A nanobody against an MmcQ/YjbR family DNA-binding protein

An aspartate in a loop, just ahead of a helix, is the most distinctive residue of this site, a mostly helical surface on an MmcQ/YjbR family DNA-binding protein. Every structure and binding verdict here was computed rather than measured.

The target sequence was: MNGPLDSWDKAEAFALTLPGTARSTIYNMPMVMVAKNRRPFLVTGHEAKTSFAVPVDEGYAEMLMETDPDSFWQSPHYAGSGAVLVRYASPDPERVRHVIEHAHALAAVKKNRPPRKK

The starting nanobody was: QVQLVETGGGLVQAGGSLRLSCAASGNISLILRMGWYRQAPGKQRELVAAILLNGYTVYADSVQGRFTISRDNAKNAVYLQMNSLTPEDTAVYFCNALIVPRDDPDGSQRYWGQGTQVTVSS

Modelled complex:
């Protein structure tokens, strides 16, 4: 898995190489989840023209934004949360791949996602 | 129960080096991330360095090139080699980890060490 992650299709393709993953949707947004517990770790998100969303933890989101704001940011929708927006224009796709791998590991240890009731 | 224990802090002259260690112990299933934060008096806690499960490292700009983080998965330990120290590096350094405890069915949690003082004199 090399080369840029400058589109949803490329980011999704990389995410699907990780163990036990599946494509799905959340609120009609394309996403990749850990299949066994249905927890998302890659979502098109609310800034889909420029970025995809990666749920991580609050501390790691802050770390990423402080050290690489050209790749990582939060909109007001995500501010102060554990989710970070990843710019498709990121100059560091290797770091982006590592962030996706970390998000996958975080998702894999969570309890099953509750059934959709909306 | 999970505990993080830091060692290696102390007093050092400017230009010197220190190596910090942090070992995690207890009911640990998986360590997803380990790292170091620091807090100087009157300042907010800030990231110093972190290392992910897959070995990828992140450094604050102020320490890039001077500090090196590494981990020993067999010992559940993380290390911070700090070179070319300056008085601006004076702070309490905290080990931080994202850990899945063996006895916690809710998954991962963040853990902090007690902190170790690093003092760099001019």
């Amino acid at each position: 898995m090399n080369g840029p992650l400058d589109s949803w299709d490329k980011a999704e393709a990389f995410a699907l190489t990780l163990p036990g993953t599946a494509r799905s949707t959340i609120y009609n947004m394309p996403m990749v989840m850990v299949a066994k517990n249905r927890r998302p770790f890659l979502v098109t998100g609310h800034e889909a023209k420029t970025s995809f969303a990666v749920p991580v933890d609050e501390g790691y989101a802050e770390m990423l934004m402080e050290t690489d704001p050209d790749s990582f940011w939060q909109s007001p929708h995500y501010a102060g949360s554990g989710a970070v927006l990843v710019r498709y224009a990121s100059p560091d796709p290797e770091r982006v791949r590592h962030v996706i791998e970390h998000a996958h590991a975080l998702a894999a240890v969570k309890k099953n996602r509750p059934p959709r009731k909306k | 129960q999970v505990q993080l224990v830091e060692t290696g802090g102390g007093l050092v002259q400017a230009g010197g080096s220190l190596r910090l260690s942090c070992a995690a112990s207890g009911n640990i299933s998986l360590i997803l991330r380990m790292g170091w934060y620091r807090q100087a008096p009157g300042k907010q806690r800030e990231l110093v360095a972190a290392i992910l499960l897959n070995g990828y490292t992140v450094y604050a700009d102020s320490v890039q090139g001077r500090f090196t983080i590494s981990r020993d998965n067999a010992k559940n330990a993380v290390y911070l080699q700090m070179n070319s120290l300056t008085p601006e590096d004076t702070a309490v350094y905290f080990c931080n980890a994202l850990i899945v405890p063996r006895d916690d069915p809710d998954g991962s949690q963040r853990y902090w060490g007690q902190g170790t003082q690093v003092t760099v004199s001019s």

Numbering runs sequentially along each chain and follows no antibody scheme. Each step was made on the best design so far, the template, and compared with it. The starting nanobody could not be placed on the target with confidence.

With Arg33Lys, in the binder's CDR1, predicted binding came out weaker than for the template. Lysine kept the positive charge but replaced the flat guanidinium with an amine. Neither design had a reliable pose, so no contact could explain the loss, and the substitution was dropped.

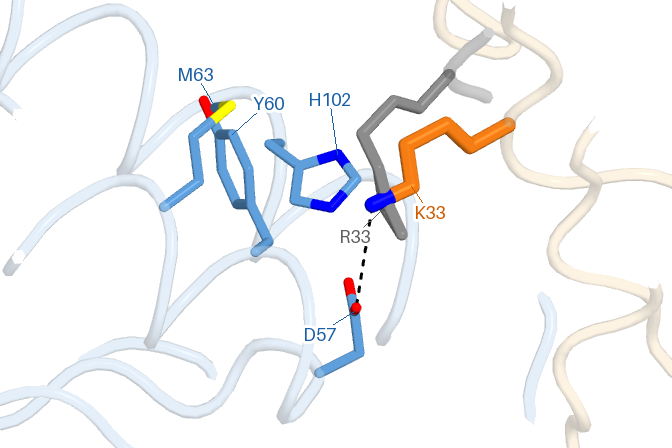
Binder Arg33Lys, with the old side chain in gray, the new one in orange, and target Asp57, Tyr60, Met63 and His102 in blue. Only one of the repeated predictions is pictured each time, with dashes for its possible hydrogen bonds; the text counts only contacts that most of the models share.

Arg33Asn, together with Tyr56Asp in CDR2, was predicted to destabilize the complex. Two large side chains became short polar ones, and the binder grew more negative. Its placement stayed uncertain, and neither substitution could be blamed alone.

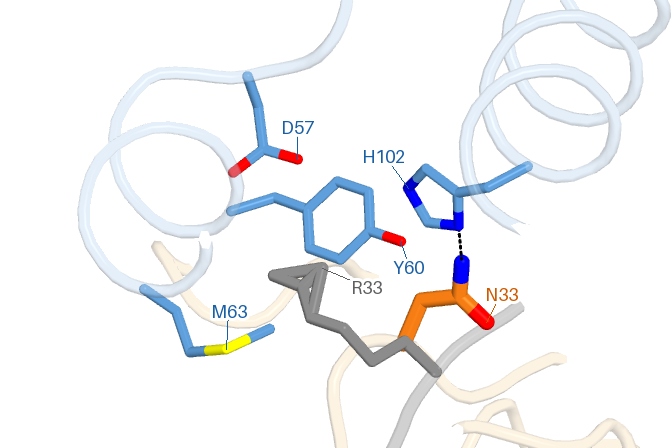
Binder Arg33Asn with target Asp57, Tyr60, Met63 and His102.

When Leu98Asp and Arg110Ser were introduced into CDR3, the computed verdict was impaired binding. This pair also shifted the charge toward negative, adding a carboxylate and removing a guanidinium, but it gave no trustworthy interface to interpret.

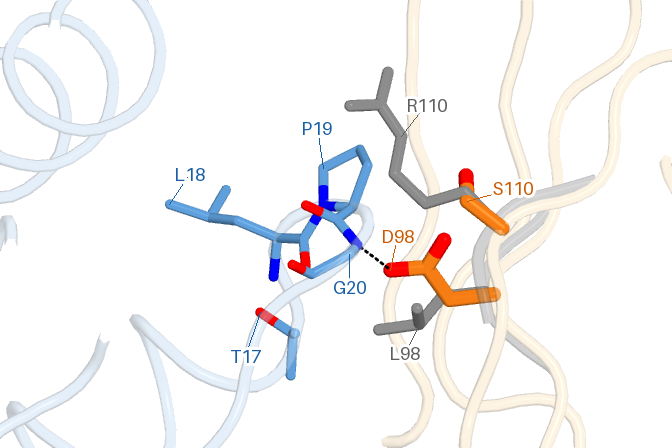
Binder Leu98Asp and Arg110Ser, with the old binder laid onto the new pose, and target Thr17, Leu18, Pro19 and Gly20.

The next step evaluated Tyr56Thr alone, which hurt predicted binding. Threonine retained a hydroxyl but gave up the ring and its reach. The pose remained unresolved.

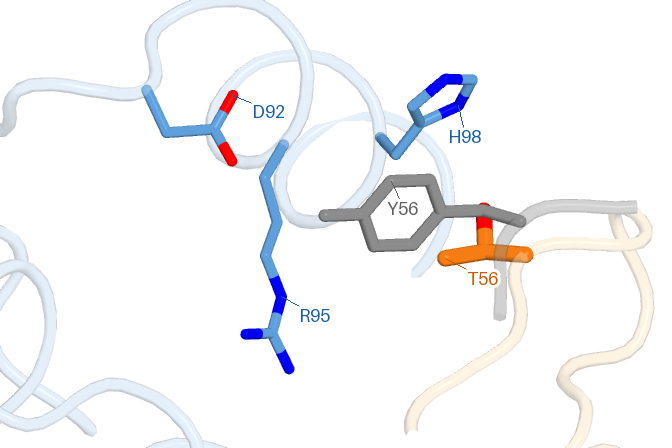
Binder Tyr56Thr with target Asp92, Arg95 and His98.

With Ser108Lys, in CDR3, modelled binding was weaker than for the template. A small hydroxyl side chain became a long, flexible cation, though the model was too uncertain to show what it met.

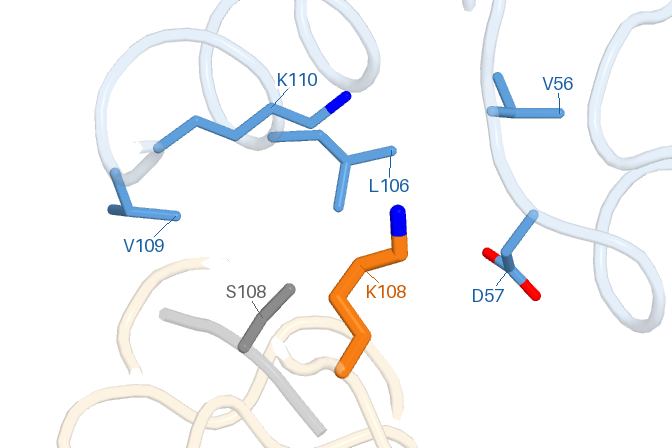
Binder Ser108Lys with target Asp57, Leu106, Val109 and Lys110.

Leu52Gln, in CDR2, destabilized the modelled complex. Exchanging a branched hydrocarbon for an amide may have removed useful hydrophobic surface, but that was an inference from chemistry, with no dependable contacts behind it.

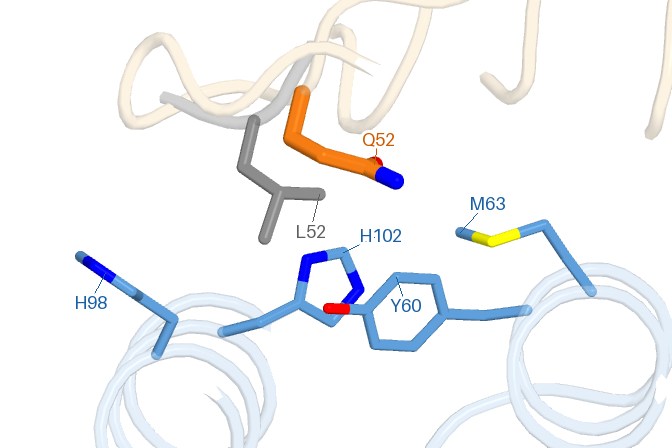
Binder Leu52Gln with target Tyr60, Met63, His98 and His102.

When Tyr56Gln was introduced, the prediction was an impairment, again without a settled pose. Threonine, glutamine and, as part of a pair, aspartate had all fared worse than tyrosine, which suggested that the aromatic ring was useful here.

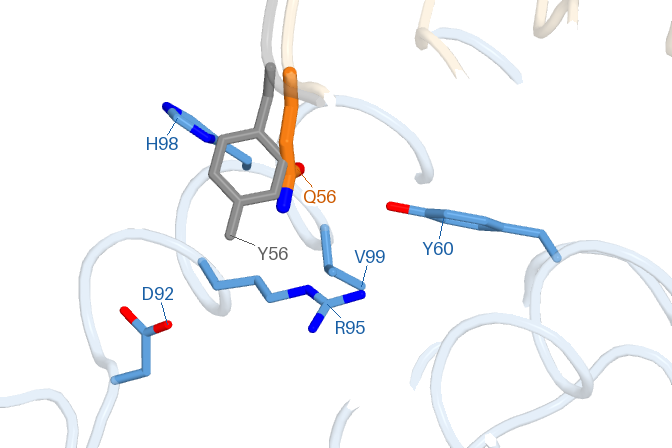
Binder Tyr56Gln with target Tyr60, Arg95, His98 and Val99.

Asp106Gly and Gly107Trp, evaluated together in CDR3, hurt computed binding. They removed a charge, moved a flexible glycine along the loop and added a bulky indole. No reliable contacts separated these effects, and the starting nanobody remained the template.

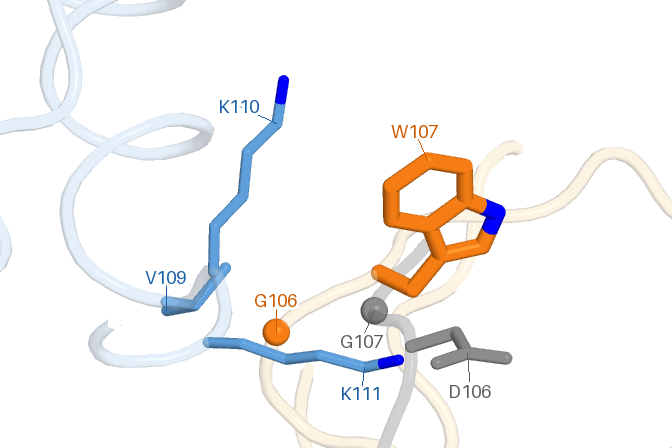
Binder Asp106Gly and Gly107Trp, with the old binder laid onto the new pose, and target Val109, Lys110 and Lys111.

With Leu98Ser, near the start of CDR3, predicted binding came out stronger than for the template. The nanobody now took up a confident pose, in which its Ser98 formed a hydrogen bond to target Asp57. A small hydroxyl probably suited that carboxylate better than leucine, which has no side-chain donor, or the aspartate tried earlier in a pair, which would bring a like charge. Ser98 was carried forward.

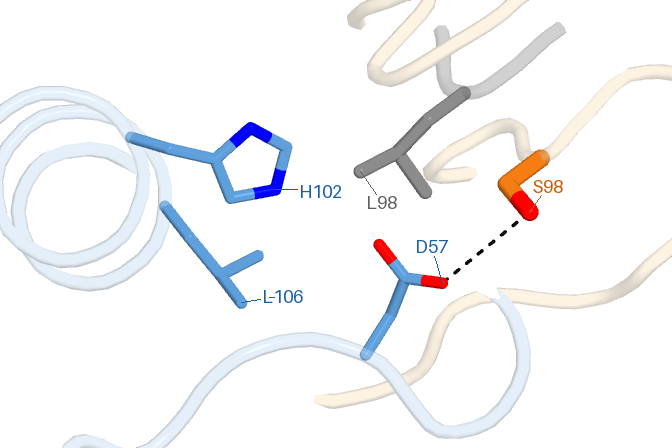
Binder Leu98Ser with target Asp57, His102 and Leu106.

Ala50His, in CDR2, was predicted to destabilize the complex severely. The alanine had rested against target Met63, and with histidine the binder could no longer be placed reliably. The likely reason was steric, since a space that fits a methyl group need not admit an imidazole.

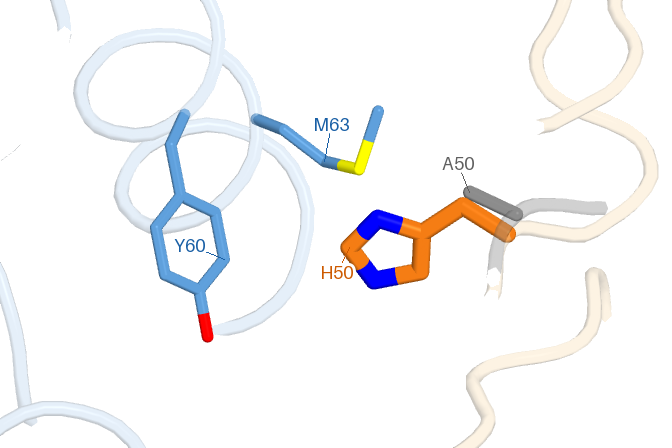
Binder Ala50His with target Tyr60 and Met63.

When Leu30Val was introduced into CDR1, computed binding was impaired. Leucine had packed against target Val109, whereas valine left the whole pose uncertain. Valine is also hydrophobic, but it is shorter and branches closer to the backbone, so it may have lacked the reach.

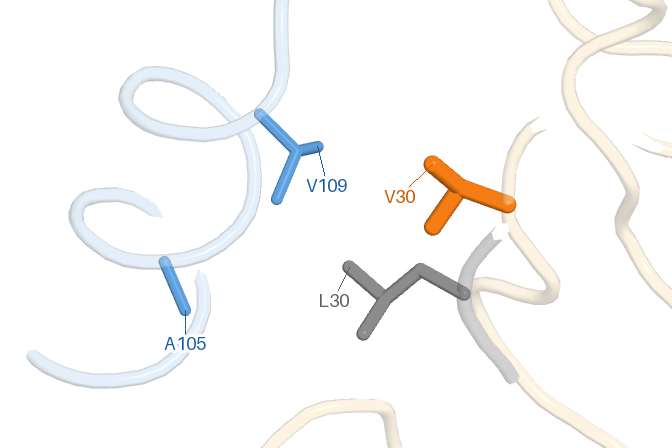
Binder Leu30Val with target Ala105 and Val109.

The next step evaluated Val100Pro with Asp106Asn, both in CDR3, which hurt predicted binding. Binder Val100 had lain against target Val109, while proline found no lasting partner. Binder Asp106 had formed a salt bridge with target Arg39, packed against Lys111 and hydrogen-bonded to that lysine's backbone. The neutral asparagine kept both Lys111 interactions and added contact with target Lys110, but lost the salt bridge.

The interface also shifted elsewhere. Binder Leu52 and Asn54 gained contact with target His102, and binder Leu53 with target Leu106. Meanwhile binder Leu32 left target Asp57 and His102, and binder Asn54 lost a hydrogen bond to target His98. The gains apparently did not repay the losses, though the cost could not be assigned to either substitution. Both were discarded.

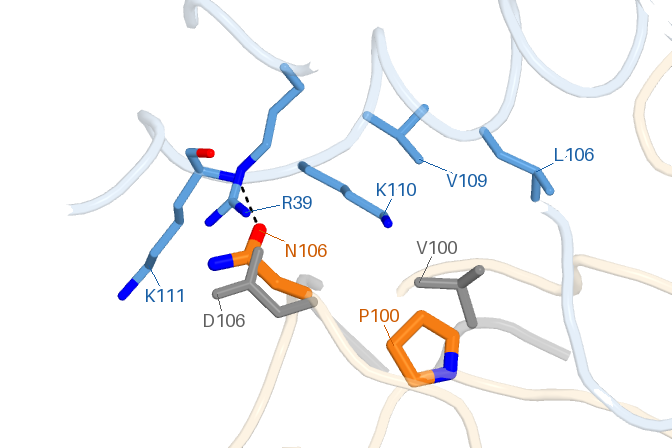
Binder Val100Pro and Asp106Asn with target Arg39, Val109, Lys110 and Lys111.

With Ser108Thr, modelled binding came out far stronger than for the template. Serine had only grazed target Asp57, whereas threonine packed against it. The extra methyl may have filled a small gap, and branching may have steadied CDR3, although the change in contacts was modest for so large a gain. A preference for a compact side chain would also fit the earlier loss with lysine. Thr108 joined Ser98 in the template.

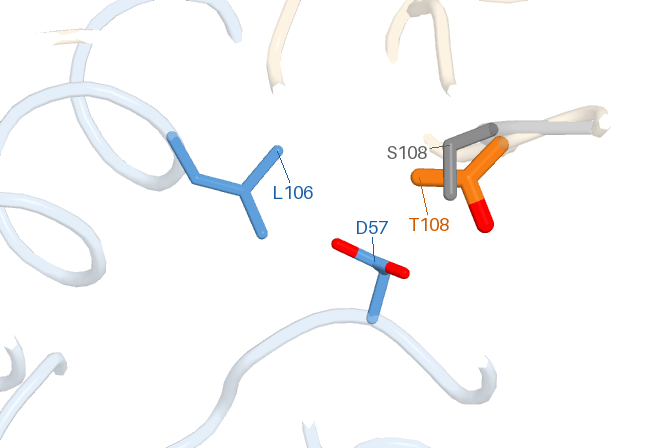
Binder Ser108Thr with target Asp57 and Leu106.

The reversion Ser98Leu greatly destabilized the predicted complex. In this template serine made only marginal contact with target Asp57, and leucine packed against that residue. Binder Leu32 moved from target Asp57 and His102 to Ala105, binder Leu52 gained target His102, and binder Leu30 lost target Val109. A lost hydrogen bond was therefore not a sufficient explanation. More plausibly, hydrophobic bulk beside the carboxylate disturbed the seating of CDR1. Serine stayed.

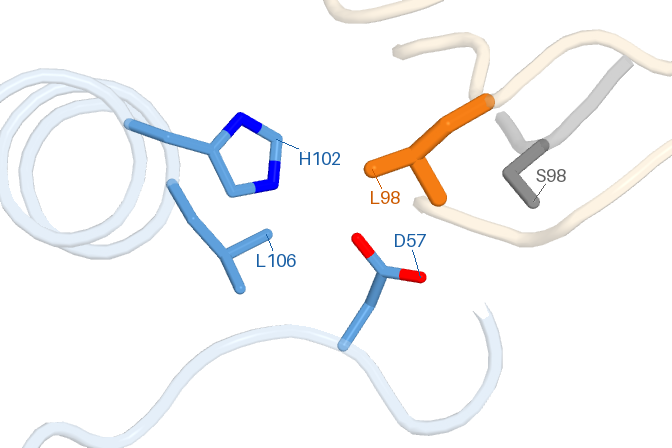
Binder Ser98Leu with target Asp57, His102 and Leu106.

When Arg33Tyr in CDR1 and Leu53Ile in CDR2 were introduced together, the computed verdict was a large improvement. Arginine had formed a salt bridge with target Asp57 and lain across Gly59 and Met63. Tyrosine gave up the salt bridge, kept the other two contacts and added target Tyr60. A broad ring can suit such a patch, where a glycine leaves the helix surface open between larger neighbours.

Isoleucine kept the leucine's contact with target His102 and also reached Ala105. In addition, binder Leu47 gained a backbone hydrogen bond to target Glu66, and binder Thr108 came against target Leu106. Wider packing seemed to outweigh the lost charge pair, but neither substitution could be credited alone. Both were carried forward.

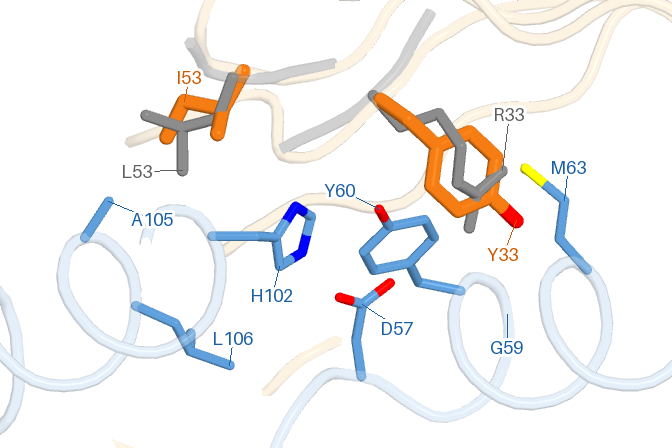
Binder Arg33Tyr and Leu53Ile with target Asp57, Gly59, Tyr60, Met63, His102 and Ala105.

Tyr33Val was evaluated next and hurt predicted binding badly. Valine still touched target Tyr60 but lost Gly59 and Met63, which both tyrosine and arginine had covered. The position appeared to need a side chain that could span the patch. Length alone was probably insufficient, since lysine, which lacks a flat end group, had fared worse than arginine in the starting design. Tyrosine was retained.

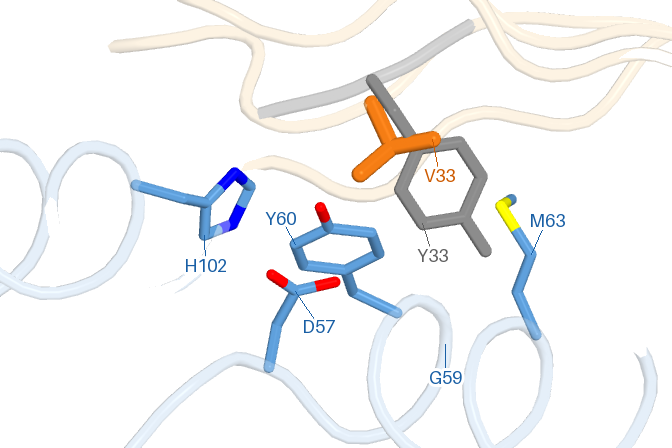
Binder Tyr33Val with target Gly59, Tyr60 and Met63.

With Asn54Gly, in CDR2, predicted binding came out about equal to that of the template. Asparagine had merely brushed target Glu101, and glycine made no consistent contact, so there was apparently little to lose. The template kept Asn54.

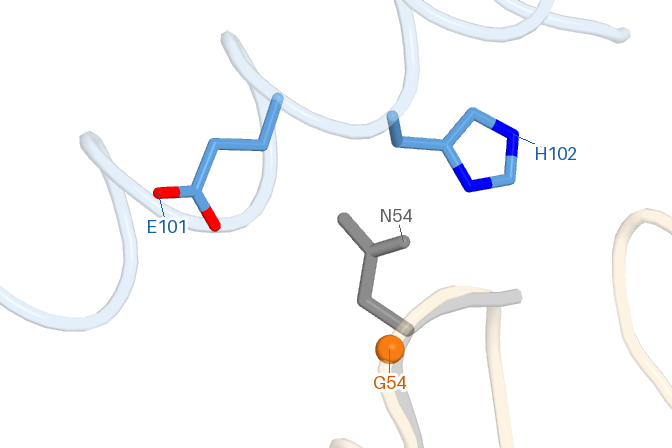
Binder Asn54Gly with target Glu101 and His102.

The best design overall carried Arg33Tyr, Leu53Ile, Leu98Ser and Ser108Thr. It had a confidently modelled interface and was predicted to bind far better than the starting nanobody.

Its sequence was: QVQLVETGGGLVQAGGSLRLSCAASGNISLILYMGWYRQAPGKQRELVAAILINGYTVYADSVQGRFTISRDNAKNAVYLQMNSLTPEDTAVYFCNASIVPRDDPDGTQRYWGQGTQVTVSS

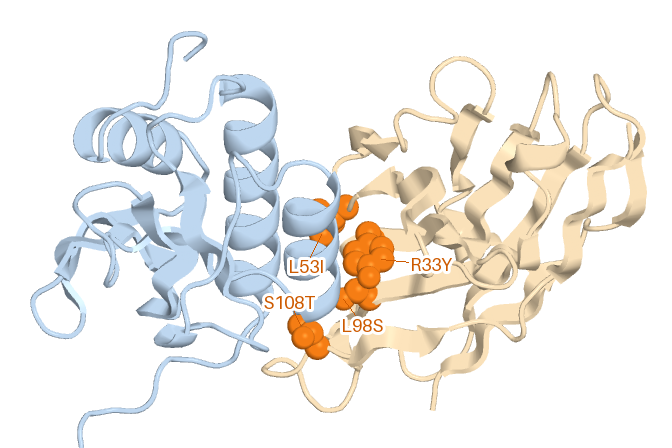
The whole final complex, with the target in pale blue, the binder in pale orange and the side chains that differ from the start as orange spheres.

Around target Asp57, the predictions favored small, neutral hydroxyl side chains from the binder: Ser98, which hydrogen-bonded to it in the final model, and Thr108, which packed against both it and target Leu106. On the adjoining helix they favored a broad ring at binder position 33, across target Gly59, Tyr60 and Met63, with a small Ala50 against Met63 and a hydrophobic Leu52 against Tyr60. Binder Leu47 and Val58 also met Met63 but were never varied.

Along the other helix, the favored binder side chains were aliphatic or aromatic, with Tyr56 on target His98, Ile53 on His102 and Ala105, Leu32 on Leu106, and Leu30 and Val100 on Val109. Two salt bridges completed the interface, binder Asp106 to target Arg39 and binder Arg110 to target Glu62, although both binder residues were only ever changed in double substitutions.

The predictions argued against bulk at binder position 50, leucine at 98, lysine at 108, shorter side chains at 30 and 33, and non-aromatic polar replacements at 52 and 56. What they favored was close nonpolar packing along both helices, with compact polar residues beside the target's aspartate.